A phenylalanine on a loop of the transcription elongation factor GreA marks one end of this binding site, which runs across neighbouring loops and strands to a helix bearing glutamate and histidine. The binder, a 63-residue minibinder, meets it with two helices.

Target sequence: MPNKEEKIYLTADSFKQYQERLQYLQEVLRPQVIEEIKEARNQGDLSENAEYDAARDKQATIENEITEIQHILDNYEIIKTQTNRQVSVVRIGSNVSVVSLKDDTVINFQIVGALDTDPFNGKISNTSPLAKAVIGRKAGEVVEVEAPNKYQVKIVHVG

Starting binder: NDIIIQLFLEEYSSHREQMREVLERGGLGDPASRRRLRRLMFEYNLIMRKFKRALKEMAREAQ

Predicted starting complex, target first:
Amino acid sequence: MPNKEEKIYLTADSFKQYQERLQYLQEVLRPQVIEEIKEARNQGDLSENAEYDAARDKQATIENEITEIQHILDNYEIIKTQTNRQVSVVRIGSNVSVVSLKDDTVINFQIVGALDTDPFNGKISNTSPLAKAVIGRKAGEVVEVEAPNKYQVKIVHVG
Amino acid sequence: NDIIIQLFLEEYSSHREQMREVLERGGLGDPASRRRLRRLMFEYNLIMRKFKRALKEMAREAQ
């Protein structure tokens, strides 16, 4: 058990996308860059060939992405939809509404893993300052967000 | 809008701070620290791609 690692939280859609990306990297991009290396090798002296060096750098990028996605897919957990109607404690996967006490701005968001962060679509990471402040709390609580400009929010709704 | 930009900046600031903490504790010589930095950089690149895509969509919709 020397390699026990923290879980990487994914939505079901992101899990599928990583599987498809891994397959594409392995079946399409890796073979293509191998051919690019062979073609660059045939054009002359390999030790000073800029096309060969660029192809080798591209290969390294592809292999690194494969390694990262394999690690993600070996250590994931799917975020489950909250179904407990009587007690709504904020957790990863929760849909949360807060009011900023600084300017009365309403912020609606879902807490997701870092790999699924998308503030434009209301998804913030469980490691973000706002998520860290509200995780473990209930509606009605006022908490301070430890951002560079600190502010307080009141939790209005947890779903 | 302004809240969207604020949330992106908070995510960016959080990732920068996490990278700084790893560098202060282990630096580039420590294999565990290098793995953590690689993960944080991978996550950062995903966040920035989503931010760039969102800005392009906002500009296109404004046309």
């Amino acid at each position: 058990m020397p390699n026990k690692e923290e879980k990487i939280y994914l939505t079901a859609d992101s899990f599928k996308q990583y599987q498809e990306r891994l397959q594409y990297l392995q079946e399409v991009l890796r073979p293509q860059v191998i051919e690019e290396i062979k073609e660059a090798r045939n054009q002359g002296d390999l030790s000073e060939n800029a096309e060969y060096d660029a192809a080798r750098d591209k290969q390294a990028t592809i292999e690194n992405e494969i390694t990262e996605i394999q690690h993600i897919l070996d250590n994931y957990e799917i975020i489950k939809t909250q179904t407990n109607r009587q007690v709504s404690v904020v957790r990863i996967g929760s849909n949360v509404s807060v009011v900023s006490l600084k300017d009365d701005t309403v912020i609606n968001f879902q807490i997701v893993g870092a790999l699924d962060t998308d503030p434009f679509n209301g998804k913030i990471s469980n490691t973000s300052p706002l998520a860290k402040a509200v995780i473990g709390r209930k509606a009605g609580e006022v908490v301070e967000v430890e951002a560079p400009n600190k502010y307080q929010v009141k939790i209005v709704h947890v779903g | 809008n302004d809240i969207i930009i604020q949330l992106f900046l908070e995510e960016y600031s959080s990732h920068r701070e996490q990278m700084r903490e790893v560098l202060e504790r282990g630096g580039l010589g420590d294999p565990a620290s290098r793995r953590r930095l690689r993960r944080l950089m991978f996550e950062y690149n995903l966040i920035m791609r989503k931010f760039k895509r969102a800005l392009k969509e906002m500009a296109r919709e404004a046309q």

All structures are computed, and every effect on binding is judged from a prediction model's scoring of the interface, not from measurement. Swaps always refer to binder residues.

What does S14A, in the first helix, do to the starting design?

The score is about level, so the start is kept. Ser14 hydrogen-bonds to the backbone of target Thr127 and rests against Pro129, whereas alanine only grazes both. That bond appears dispensable.

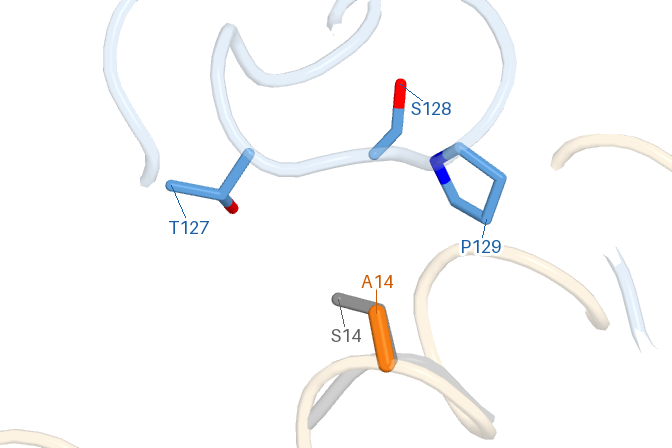
S14A, with the old side chain gray, the new one orange, and target Thr127, Ser128 and Pro129 blue. Dashes in these pictures mark polar contacts in a single prediction; a bond that most other predictions lack is treated as absent in the text.

How does a design with F8R, R39M and E43L compare?

It is inferior to the start by the score. Originally, Phe8 lies against target Pro119 and Phe120, Arg39 hydrogen-bonds to target His71, and Glu43 meets target Ala114 and Leu115. The variant cannot be placed reliably, so contacts single out no culprit.

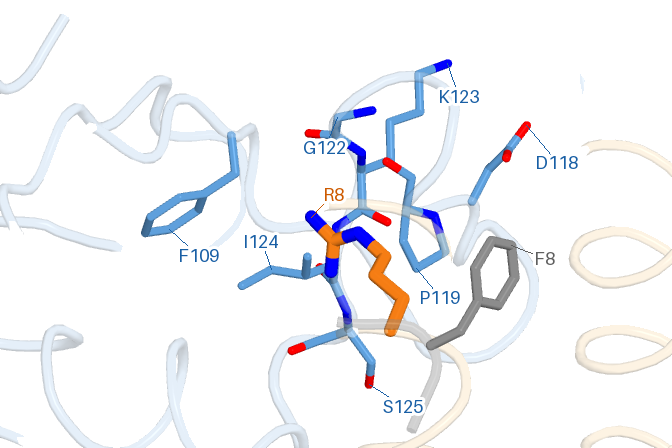
F8R, overlaid on the earlier pose, near target Asp118 and Pro119.

What follows from E11N alone?

By the score, this design is inferior. Glu11, in the first helix, touches target Thr117 and hydrogen-bonds to the Ser125 backbone. Asparagine is shorter and uncharged, so it may serve that loop less well, though its placement is uncertain.

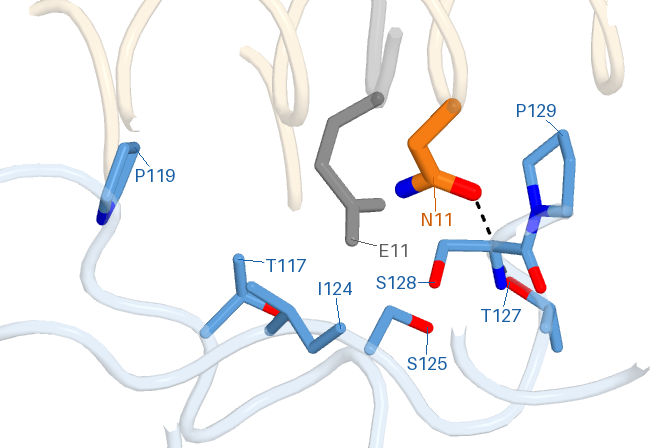
E11N beside target Thr117 and Ser125.

How do F8Y, E11K and R39W fare together?

The combination scores as inferior to the start and yields no dependable pose. Lysine reverses the charge beside target Ser125, and tryptophan adds bulk near target Ile8 and His71. Either could hurt, but no swap is isolated.

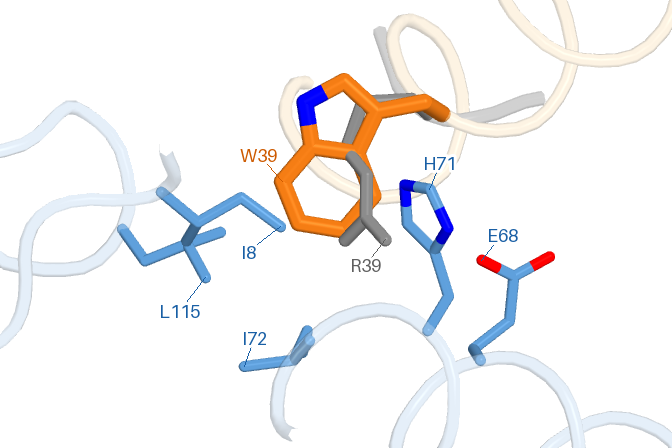
R39W among target Ile8, His71 and Leu115.

What about E10K, R38Y and I47L?

The result is inferior by the score. Glu10 nestles against target Pro129 and Ala147 and hydrogen-bonds to Tyr151, while Arg38 meets target Glu68 and Ile47 skims target Thr117. Disrupting the polar pairings may matter, but the new arrangement is unresolved.

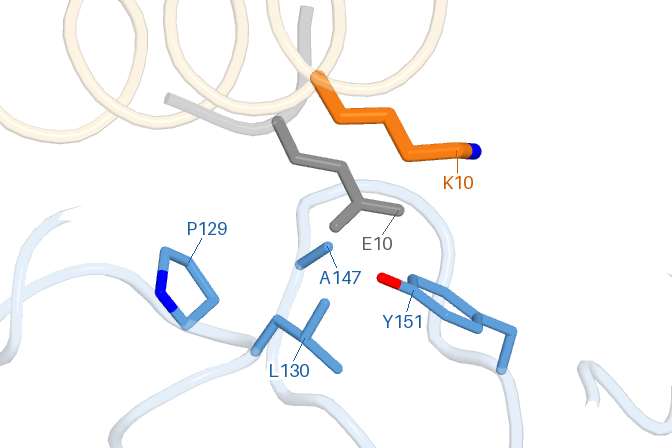
E10K facing target Pro129, Ala147 and Tyr151.

Where do A32K and E43V, both in the second helix, leave the binder?

It is far superior by the score and becomes the best design so far. Position 32 has no lasting target contact before or after. Val43 meets target Ala114 and Leu115 as glutamate did, plausibly suiting that nonpolar patch better than a charge does, although the swaps are not tested separately. Elsewhere, binder Gln6 gains hydrogen bonds to target Lys102 and Tyr151, and target Phe120 gains binder Glu57 as a neighbour while losing Phe8.

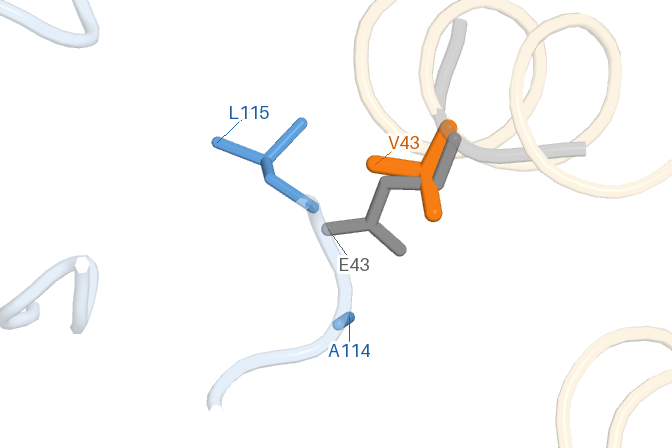
E43V against target Ala114 and Leu115.

What happens when R38E, R39K and A54L are added?

The score rates this design far inferior, and its pose is unclear. Beforehand, Arg38 touches target Asn64, Arg39 bonds to target His71, and Ala54 meets target Phe120. Repulsion between the new glutamate and nearby target Glu68 is one possible cause, and crowding by leucine another.

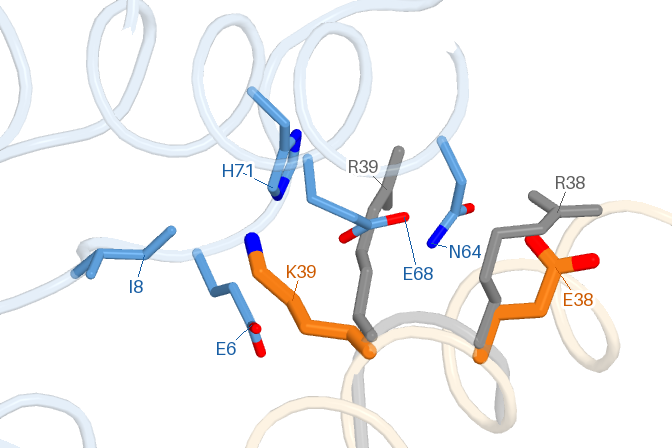
R39K and R38E, overlaid on the earlier pose, near target Asn64, Glu68 and His71.

How does the first helix take Q6L?

This design is far inferior by the score. Leucine cannot form glutamine's hydrogen bonds to target Lys102 and Tyr151, but its own shape could instead be the trouble. Without a reliable pose, the contacts cannot decide.

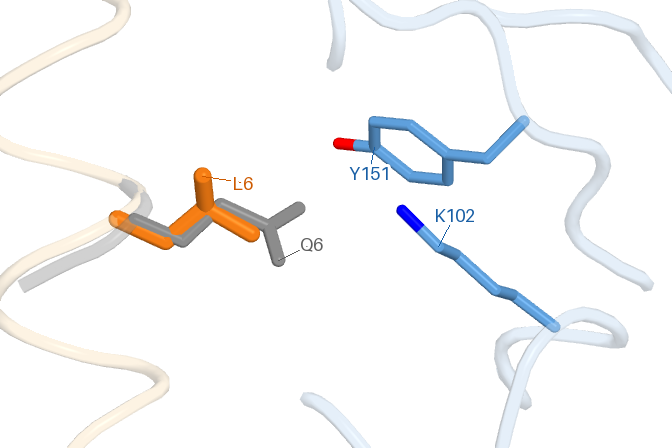
Q6L beside target Lys102 and Tyr151.

What comes of I3W, S13V and K50Y?

They give a far inferior design by the score. Ile3 lies on target strand residues Thr105 and Ile107, Ser13 meets target Pro148, and Lys50 bonds to the target's Thr117 backbone beside Asp118. Bulkier replacements may fit poorly, though no trustworthy model shows how.

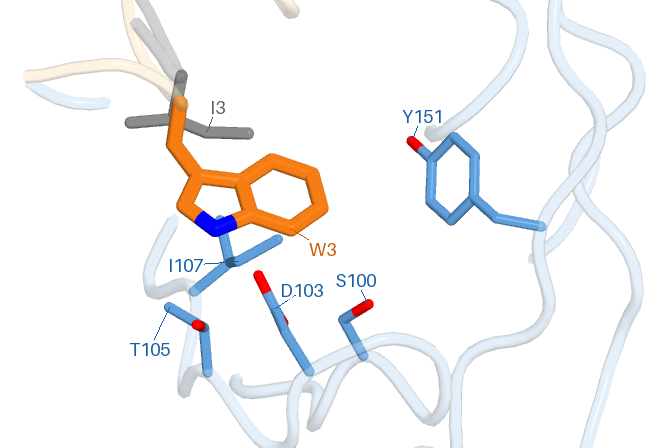
I3W over target Thr105 and Ile107.

And R39Y on its own?

Superior by the score, it becomes the best design so far. Arginine's hydrogen bond to target His71 gives way to a ring lying against target Ile8, His71 and Leu115, which suggests that this patch rewards broader nonpolar contact. Binder Arg35 also gains a salt bridge to target Glu68 and contact with His71.

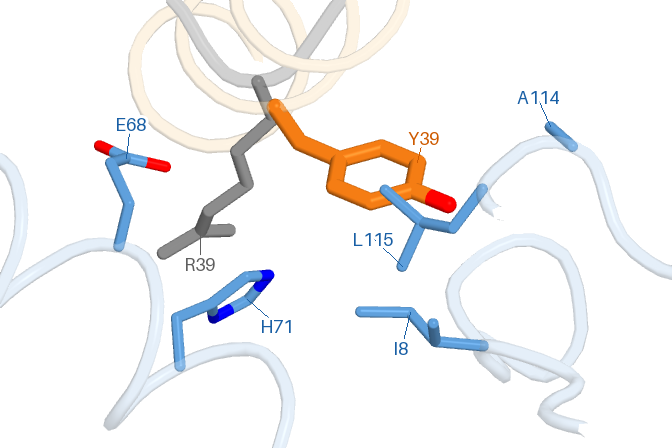
R39Y among target Ile8, His71 and Leu115.

What is the effect of K32E, L46E and E57S?

The design scores as inferior. Lys32, which by now bonds to the backbone of target Met1, loses that link as glutamate. Position 46 still only brushes the target, and Ser57 still meets target Phe120. Despite new contacts from binder Phe42 and Lys50, Arg35 leaves target Glu68 and His71, and Tyr39 leaves target Leu115, perhaps explaining the decline.

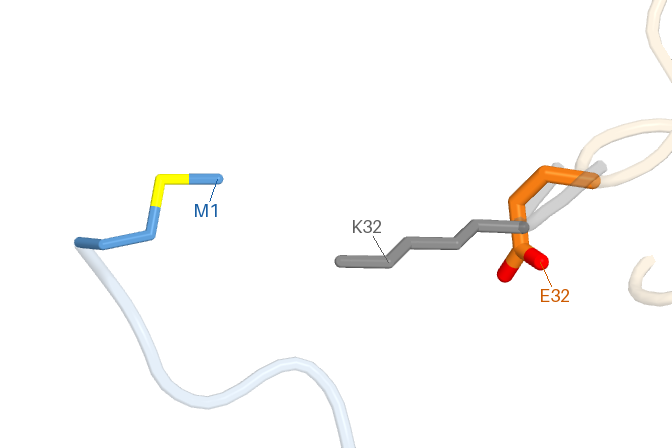
K32E near target Met1.

How does a design carrying E11Q, R35H and M58Y do?

By the score it is far inferior. Gln11 loses glutamate's hydrogen bonds to target Ser125, His35 loses arginine's salt bridge to target Glu68, and Tyr58 stays against target Phe120. The polar losses are the likeliest causes, in unknown proportion.

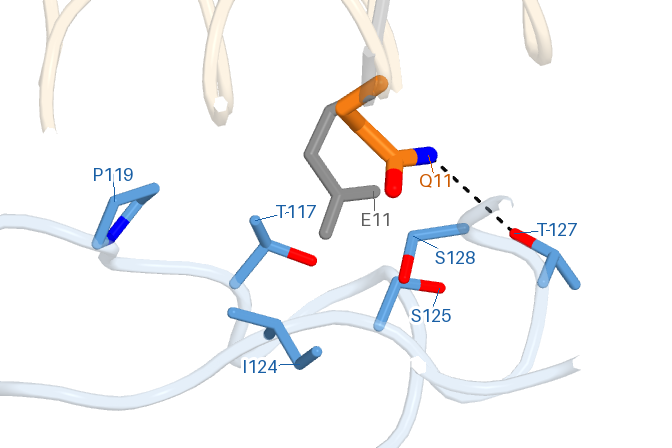
E11Q beside target Thr117, Ser125 and Thr127.

What does I3S bring?

It leaves the design inferior by the score. Isoleucine rests on target Ile107, whereas small, polar serine scarcely reaches target Thr105, so this strand seems to favor a nonpolar partner. Binder Glu11 also sits less snugly against target Ser125.

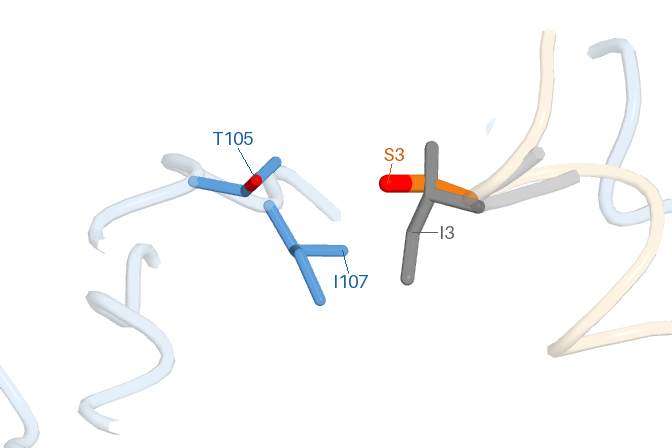
I3S over target Thr105 and Ile107.

Where do E10F, Q18K and K50H lead?

The score marks this design far inferior. Phenylalanine cannot keep Glu10's bond to target Tyr151, and histidine may not reach the target's Thr117 backbone as Lys50 does. Gln18 only grazes target Thr127 beforehand. With the pose unsettled, any explanation is tentative.

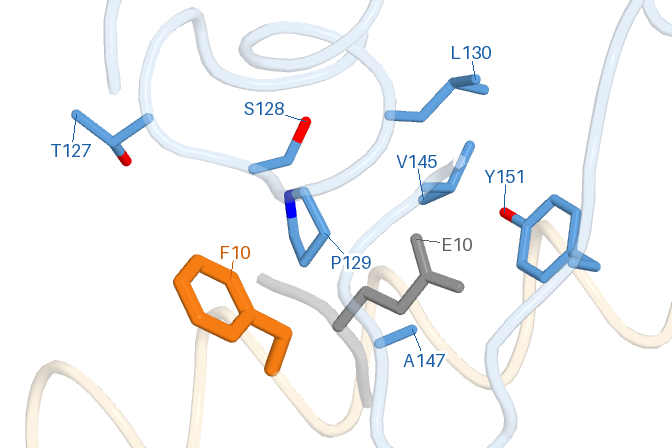
E10F facing target Pro129, Ala147 and Tyr151.

How do I3V, F8Y and Y12F, all in the first helix, compare?

Together they are superior by the score and are carried forward. Val3 stays nonpolar and touches target Thr105 as well as Ile107. Tyr8 keeps the ring contact with target Pro119 and adds a hydrogen bond to Asp118, while position 12 remains without a steady partner. These gains may outweigh binder Glu11's looser fit against target Ser125, but no single swap can be credited.

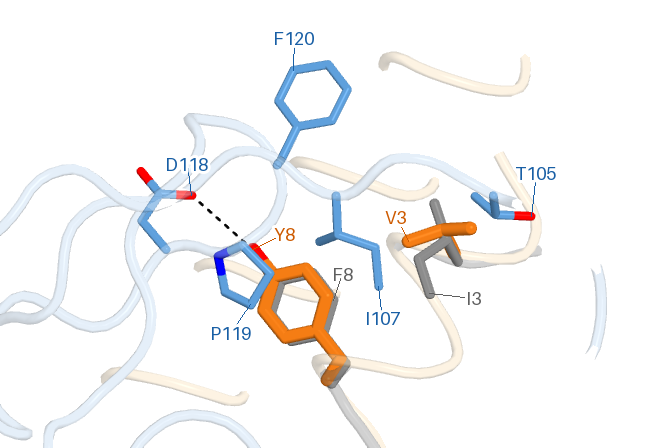
F8Y and I3V with target Thr105, Ile107, Asp118 and Pro119.

What results from S13A, K32E and F42M?

This design is inferior by the score. Ala13 still meets target Pro148, and position 32 gives up only faint contacts. Met42 keeps target Glu68 and Ile72 but misses Leu115, which phenylalanine reaches. Binder Arg35 trades its salt bridge for a bond to target His71, which binder Tyr39 leaves, while Tyr8 gains target Phe120. A poorer fit along the second helix may be responsible.

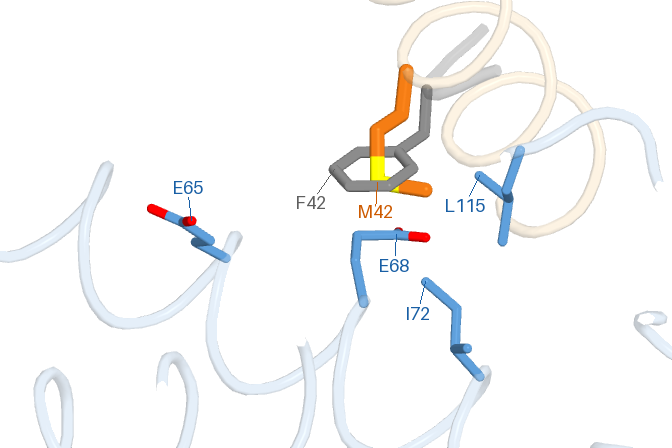
F42M among target Glu68, Ile72 and Leu115.

What does Q6V do?

The score is essentially unchanged, and the best design so far stands. Valine drops the hydrogen bonds to target Lys102 and Tyr151 and finds no stable replacement. Those bonds therefore look optional here, and the Q6L result may reflect leucine itself or the earlier background.

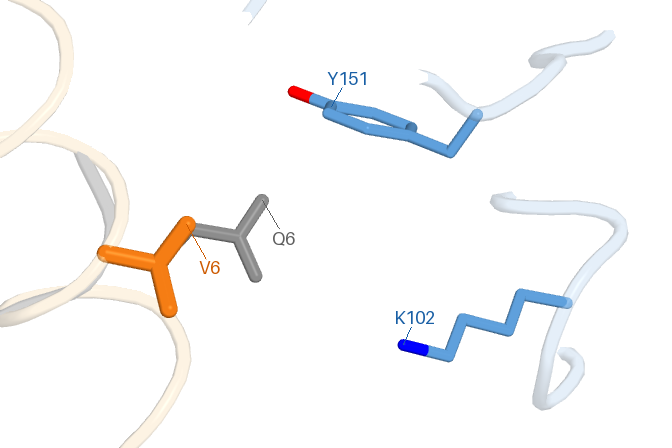
Q6V beside target Lys102 and Tyr151.

The best design overall carries I3V, F8Y, Y12F, A32K, R39Y and E43V. It is far superior to the start by the score, and its interface is confidently predicted.

Final binder: NDVIIQLYLEEFSSHREQMREVLERGGLGDPKSRRRLRYLMFVYNLIMRKFKRALKEMAREAQ

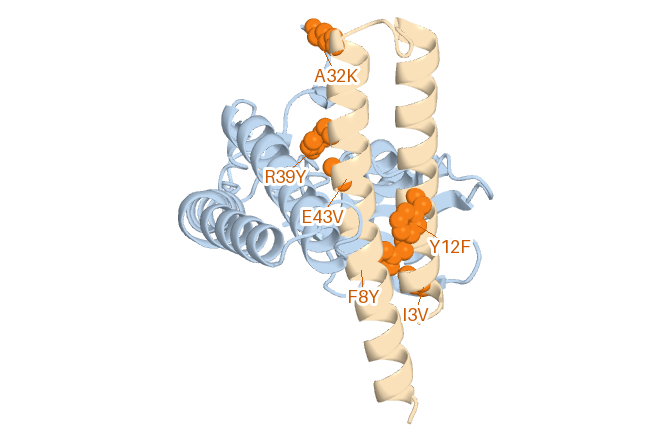
The final complex, with the target pale blue, the binder pale orange, and side chains that differ from the start as orange spheres.

Against GreA, the predictions favor nonpolar contact supported by a few polar anchors. On the binder's first helix, that means a branched nonpolar residue at 3 for target Thr105 and Ile107, an aromatic ring at 8 for target Pro119, and glutamates at 10 and 11 for target Tyr151 and Ser125. On the second, they favor Tyr39, Phe42 and Val43 around target Leu115, arginines at 35 and 38 facing target Glu68, and Lys50 at the target's Thr117 backbone. Binder positions 4, 54, 57 and 58 surround target Phe120.

The hydrogen bonds from binder Gln6 and Ser14 appear expendable. Single swaps argue against serine at 3, leucine at 6 and asparagine at 11. Less certainly, combined swaps argue against replacing Glu10, Phe42 or Lys50, or adding acidic residues along the second helix.